# Interface edits in a minibinder against a *Hortaea werneckii* Pinin/SDK/MemA protein

The starting design was a helical minibinder of 93 residues, which rested its first and fourth helices against helices of the Pinin/SDK/MemA protein domain-containing protein from *Hortaea werneckii*. Nothing was measured in a laboratory: the structures were computed, and each effect was judged from a prediction model's score for the interface.

Target sequence: MPPPTSSSRGNTSNSSGKDSAQIRKELVKNRQEVKKLNDLLESKSDAASEQAMALGTRERELKGQIQSRHRRNVEQQAELRRAAPQPRAAGSWSSSGTGSPGIVPQTPRRGLGGTEFGGMLTTQEEAVRGEHDALREMREIEGRKERVWEKFGEEKRGIKEEIRKLEQEREELRGELGSS

Starting design: PSLREILKMARSLAWAILYDVVSGIATPEEDLEEMERYYLAARAKSKPGSDAEINMKQAYENVKEVYNAPGGDSPAIMYDVLDRIRFVNWTLD

On binder helix 1, Trp15, Leu18, Tyr19 and Val22 gathered around target Leu135, flanked by a salt bridge from Arg11 to target Glu146 and a hydrogen bond from Ser23 to target His132. Binder helix 4 and the preceding loop mainly met a more polar stretch of the target, including Glu59, Lys63, Gln67, His70 and Arg71. Each design was made from, and compared with, the best so far, called the parent.

## Y19Q and A76G

Together, Y19Q and A76G were predicted to impair binding. Binder Tyr19 had lain against target His132 and Leu135, whereas glutamine reached only Leu135. On helix 4, Gly76 kept the backbone hydrogen bond to target Gln67. Reduced packing or glycine's tendency to loosen helices could have been responsible, but the edits were not separated.

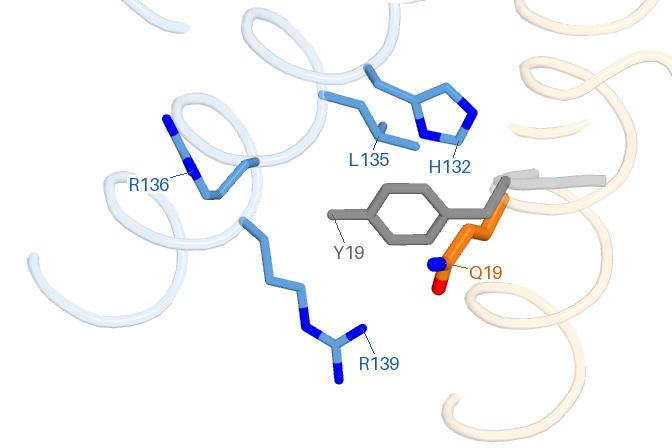
Y19Q is shown with the old side chain in gray, the new one in orange, and target His132, Leu135, Arg136 and Arg139 in blue. In every panel, a dashed line is a polar contact in that particular model; the text counts only contacts that most of the models share.

## L18R

The L18R design was a far poorer predicted binder. Leu18, on binder helix 1, had rested against target Leu135. The variant could not be placed reliably on the target, so its contacts were unknown, but a long, charged side chain probably suited this hydrophobic patch badly.

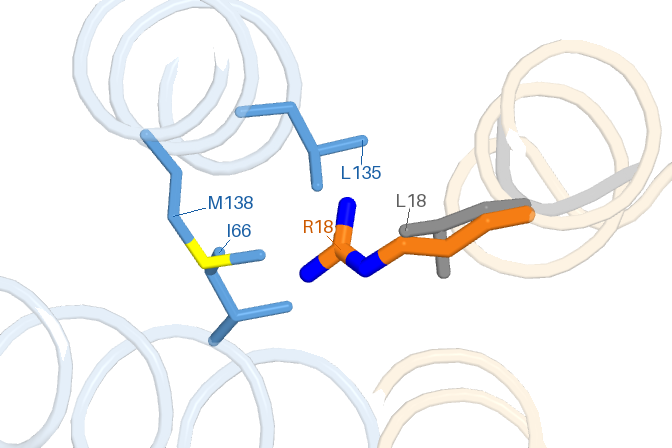
L18R is overlaid on the parent's pose, beside target Ile66, Leu135 and Met138.

## G72A and N89I

G72A with N89I was predicted to stabilize the complex, and both edits were carried forward. In the binder loop, Ala72 retained glycine's backbone hydrogen bond to target Gln67 and added packing against target Arg71. Binder Arg11 and Arg86 also settled against target Glu142. Position 89 on helix 4 made no persistent target contact as either residue. The added methyl group at 72 offered a plausible explanation, although neither edit was tested alone.

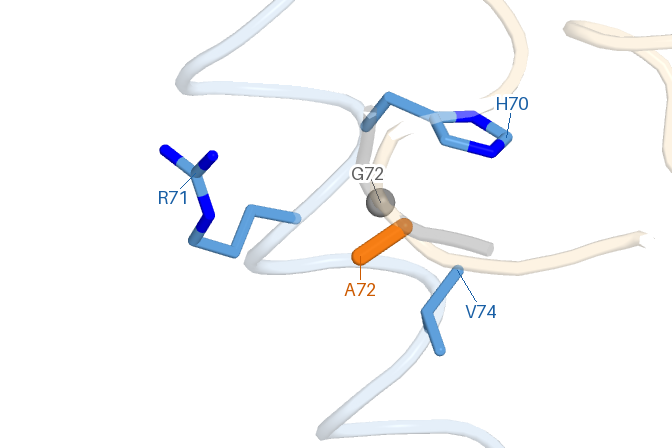
G72A appears beside target His70, Arg71 and Val74.

## S23T

S23T was inferior to the new parent by the score. On binder helix 1, serine's hydrogen bond to target His132 gave way to glancing contact with that residue and target Val128. Threonine also carries a hydroxyl, so its branched shape may have prevented the same geometry.

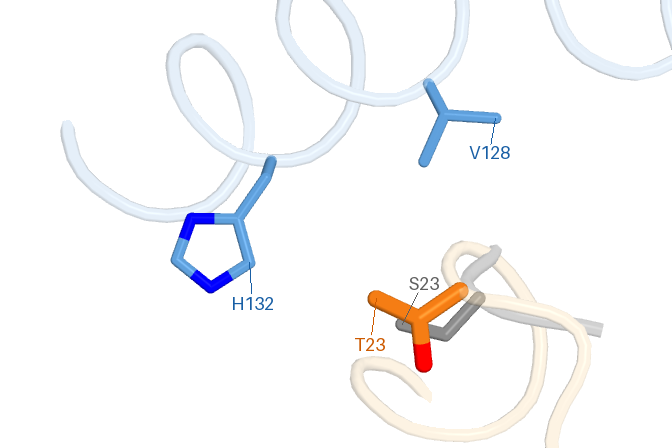
S23T is shown with target Val128 and His132.

## R11Q and V22L

The design carrying R11Q and V22L, both on helix 1, was expected to be a much weaker binder. Arg11 had formed salt bridges with target Glu142 and Glu146, while neutral glutamine only grazed Glu142. Leu22 kept valine's contacts with target Glu131 and Leu135 and also reached target Ile66, but binder Trp15 lost its hydrogen bond to target Glu142. Lost charge pairing, extra bulk or both could have accounted for the decline.

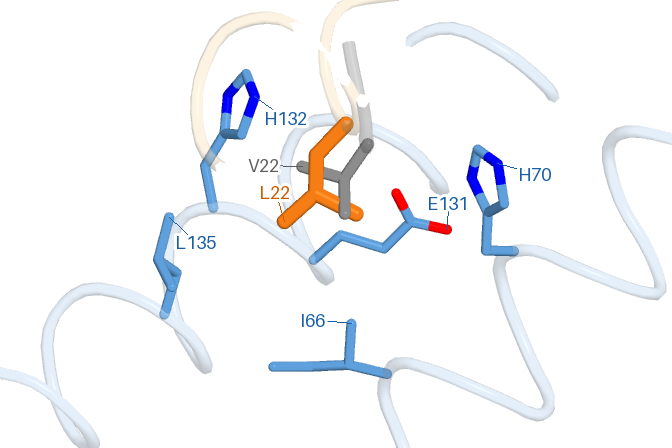
V22L is drawn among target Ile66, His70, Glu131, His132 and Leu135.

## W15D

W15D was predicted to destabilize the complex severely. From binder helix 1, tryptophan had spanned target Leu135, Met138, Arg139 and Glu142, hydrogen bonding to the last. Aspartate offered only a salt bridge to Arg139, and binder Arg11 also lost its hold on Glu142. The new charge pair apparently could not replace the broad indole surface.

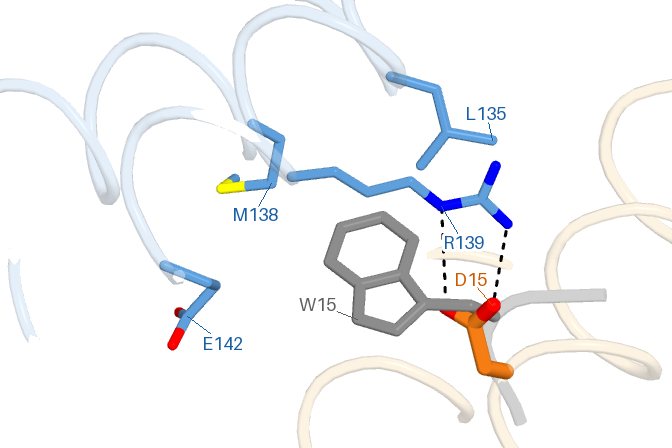
W15D is shown against target Leu135, Met138, Arg139 and Glu142.

## A76T

A76T gave a better predicted binder, which became the parent. Ala76, on binder helix 4, had only brushed target Gln67 in the previous parent, whereas threonine hydrogen bonded to it. A small polar side chain seemed to suit the neighbouring amide. Farther along the helix, binder Trp90 gained packing against target Glu142, Lys145 and Glu146, which may also have contributed.

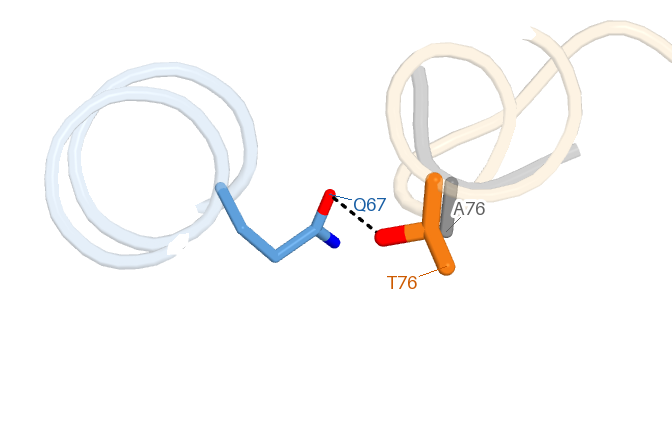
A76T appears next to target Gln67.

## Y19V and Y79N

Combining Y19V and Y79N left predicted binding about the same, and the parent was retained. Binder Val19 only skimmed target His132 and Leu135, where tyrosine had packed. On helix 4, Asn79 kept tyrosine's contact with target Lys63 but not with Ile66 or Met138, and binder Trp90 lost its recent packing. The contacts did not explain why these losses cost so little.

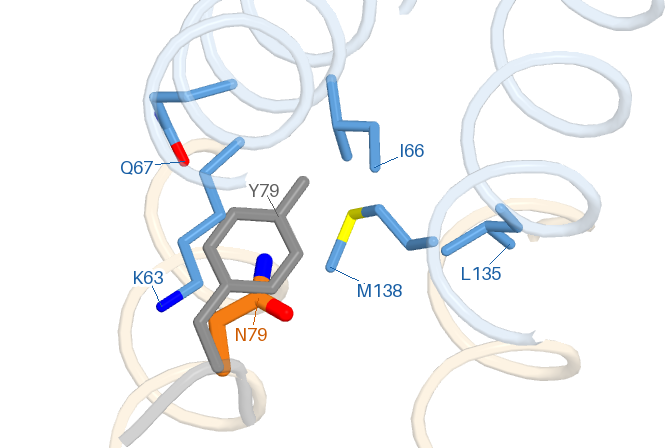
Y79N is shown with target Lys63, Ile66, Gln67, Leu135 and Met138.

## V21L and S23L

The helix 1 pair V21L and S23L was far inferior by the score. Leu21 lost valine's faint contact with target His70, and Leu23 lay against target His132 without serine's hydrogen bond. Other contacts shifted as well: binder Trp15 left target Leu135, and binder Ala72 left target Gln67 and Arg71. The larger side chains may have changed how the binder sat.

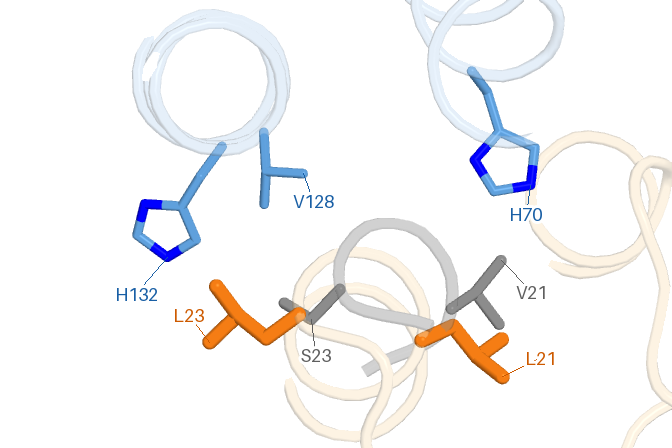
S23L and V21L are drawn with target His70, Val128 and His132.

## S23R

On its own, S23R was predicted to impair binding greatly. Like leucine, arginine replaced the hydrogen bond to target His132 with packing, and target Leu135 again lost binder Trp15 while gaining binder Tyr79. Taken with the threonine and leucine designs, this suggested that position 23 favored a very small polar residue.

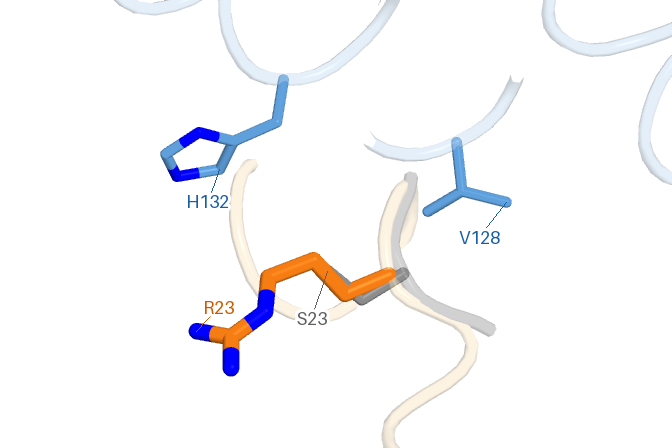
S23R appears beside target Val128 and His132.

## R86N

R86N was superior by the score and was carried forward. Arg86, on binder helix 4, had formed salt bridges with target Glu59 and Glu142 but lay near the like charge of target Lys63. Asparagine stayed against Glu142 and hydrogen bonded to it. New hydrogen bonds joined binder Tyr79 to the backbone of target Lys63 and binder Trp90 to target Glu146, which lost a salt bridge with binder Lys8. Relief of repulsion and the added bonds plausibly outweighed the lost charge pairs.

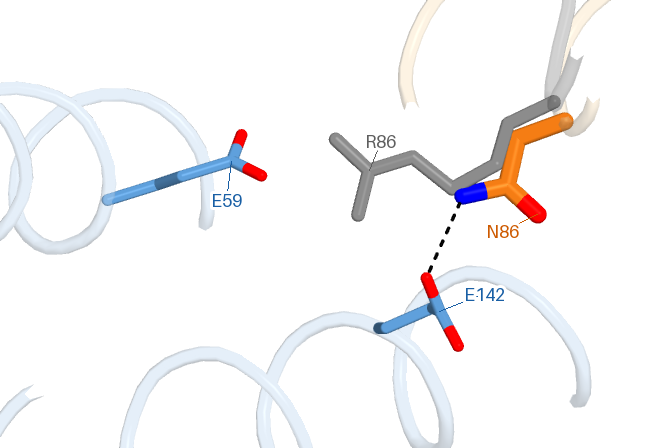
R86N is shown with target Glu59 and Glu142.

## A72P

A72P made no appreciable difference to the score and was not kept. Like alanine, proline in the binder loop made a backbone hydrogen bond to target Gln67 and leaned on target Arg71. Either compact nonpolar residue appeared sufficient.

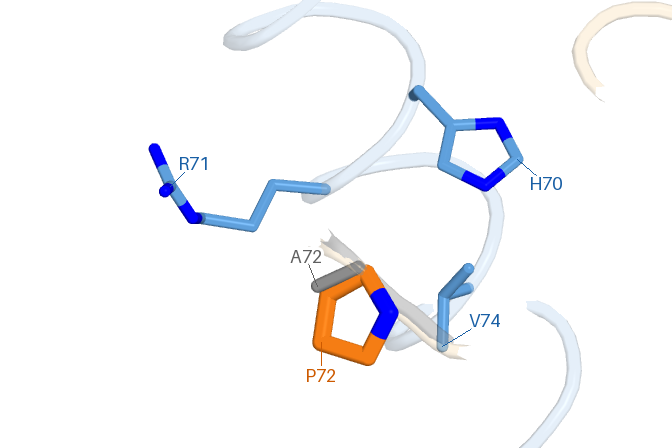
A72P is drawn near target His70, Arg71 and Val74.

## Y19R and T76A

The design with Y19R and T76A was expected to bind about as well as the parent, which stayed in place. Binder Arg19 kept tyrosine's contact with target His132 but not with Leu135, and Ala76 still hydrogen bonded to target Gln67, through its backbone. Since threonine had earlier been superior to alanine, either the edits offset each other or it mattered less in this parent.

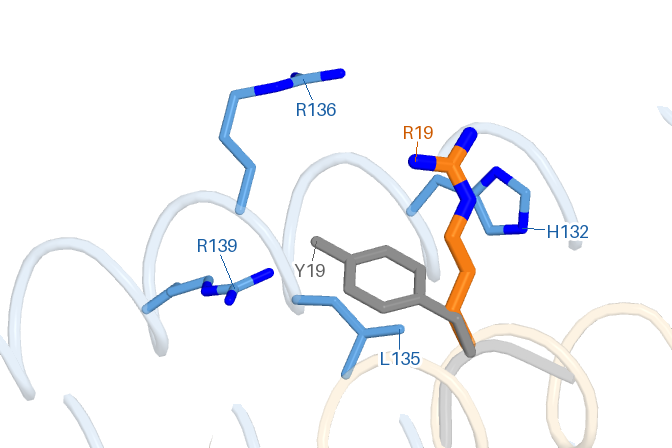
Y19R is shown among target His132, Leu135, Arg136 and Arg139.

## P75R

P75R produced a much poorer predicted binder. Pro75, early in binder helix 4, had rested against target His70. Arginine kept that contact, hydrogen bonded to the histidine and formed a salt bridge with target Glu131. However, binder Gly71 and Ala72 lost their backbone hydrogen bonds to target His70 and Gln67, and binder Tyr19 left target His132. Accommodating the long side chain probably displaced the loop.

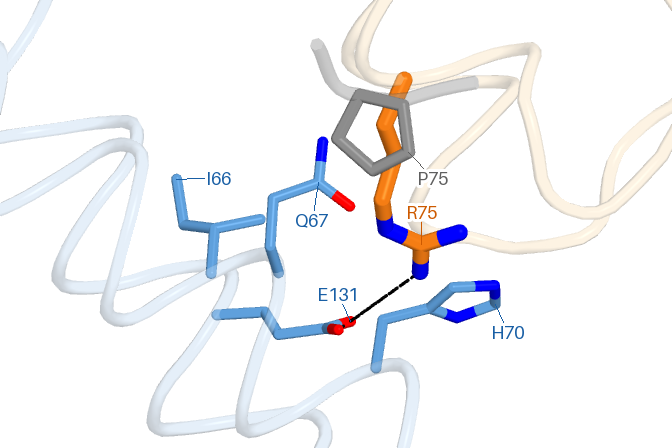
P75R appears with target Ile66, Gln67, His70 and Glu131.

## Y79L and N86P

Y79L with N86P, both on helix 4, was predicted to destabilize the complex. Leu79 still met target Lys63 and Met138 but lacked tyrosine's hydrogen bond and its contact with target Ile66. Pro86 scarcely reached target Glu142, to which asparagine had bonded, and binder residues 71 to 73 lost hydrogen bonds to target His70 and Gln67. Proline may have distorted the helix, though its effect was not isolated.

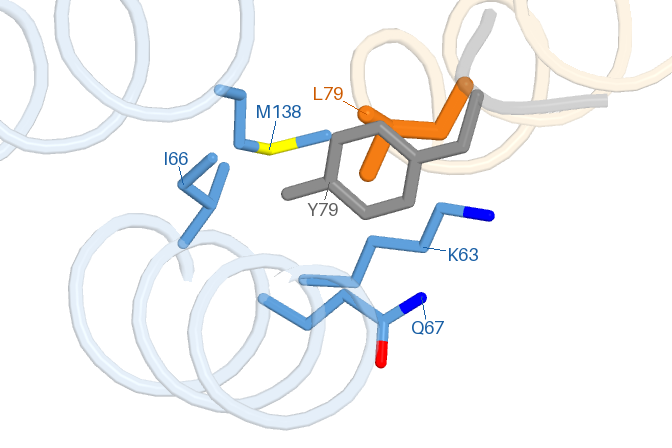
Y79L is shown beside target Lys63, Ile66, Gln67 and Met138.

## The final design: G72A, A76T, R86N and N89I

The best design was the one obtained with R86N, which also carried G72A, N89I and A76T. It was expected to be a far stronger binder than the start, and its interface was modelled with confidence.

Final design: PSLREILKMARSLAWAILYDVVSGIATPEEDLEEMERYYLAARAKSKPGSDAEINMKQAYENVKEVYNAPGADSPTIMYDVLDRINFVIWTLD

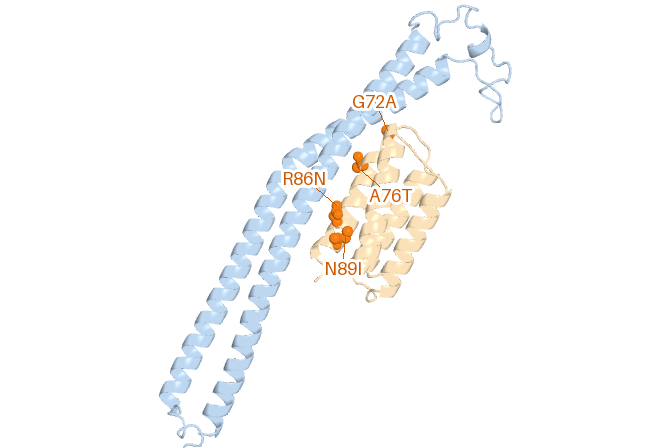
The whole final complex is shown with the target in pale blue, the binder in pale orange and the side chains that differ from the start as orange spheres.

On binder helix 1, the predictions favored a broad aromatic residue at 15 and a hydrophobic one at 18, both against target Leu135, and disfavored the charged replacements tried. Serine was preferred to every larger residue tried at 23, although its hydrogen bond was not among the final contacts. Support for binder Arg11, facing the target's glutamates, and for compact Val22 came only from a paired edit. Binder positions 19 and 79 seemed more tolerant, again on paired evidence.

In the binder loop and helix 4, the predictions favored alanine or proline at 72, proline at 75, threonine at 76 near target Gln67, and neutral asparagine at 86 near target Glu142, with binder Trp90 extending the packed surface to target Trp149. They argued against added bulk at 23 or 75, where new local contacts came with losses elsewhere, and more tentatively against glycine at 76 or proline at 86.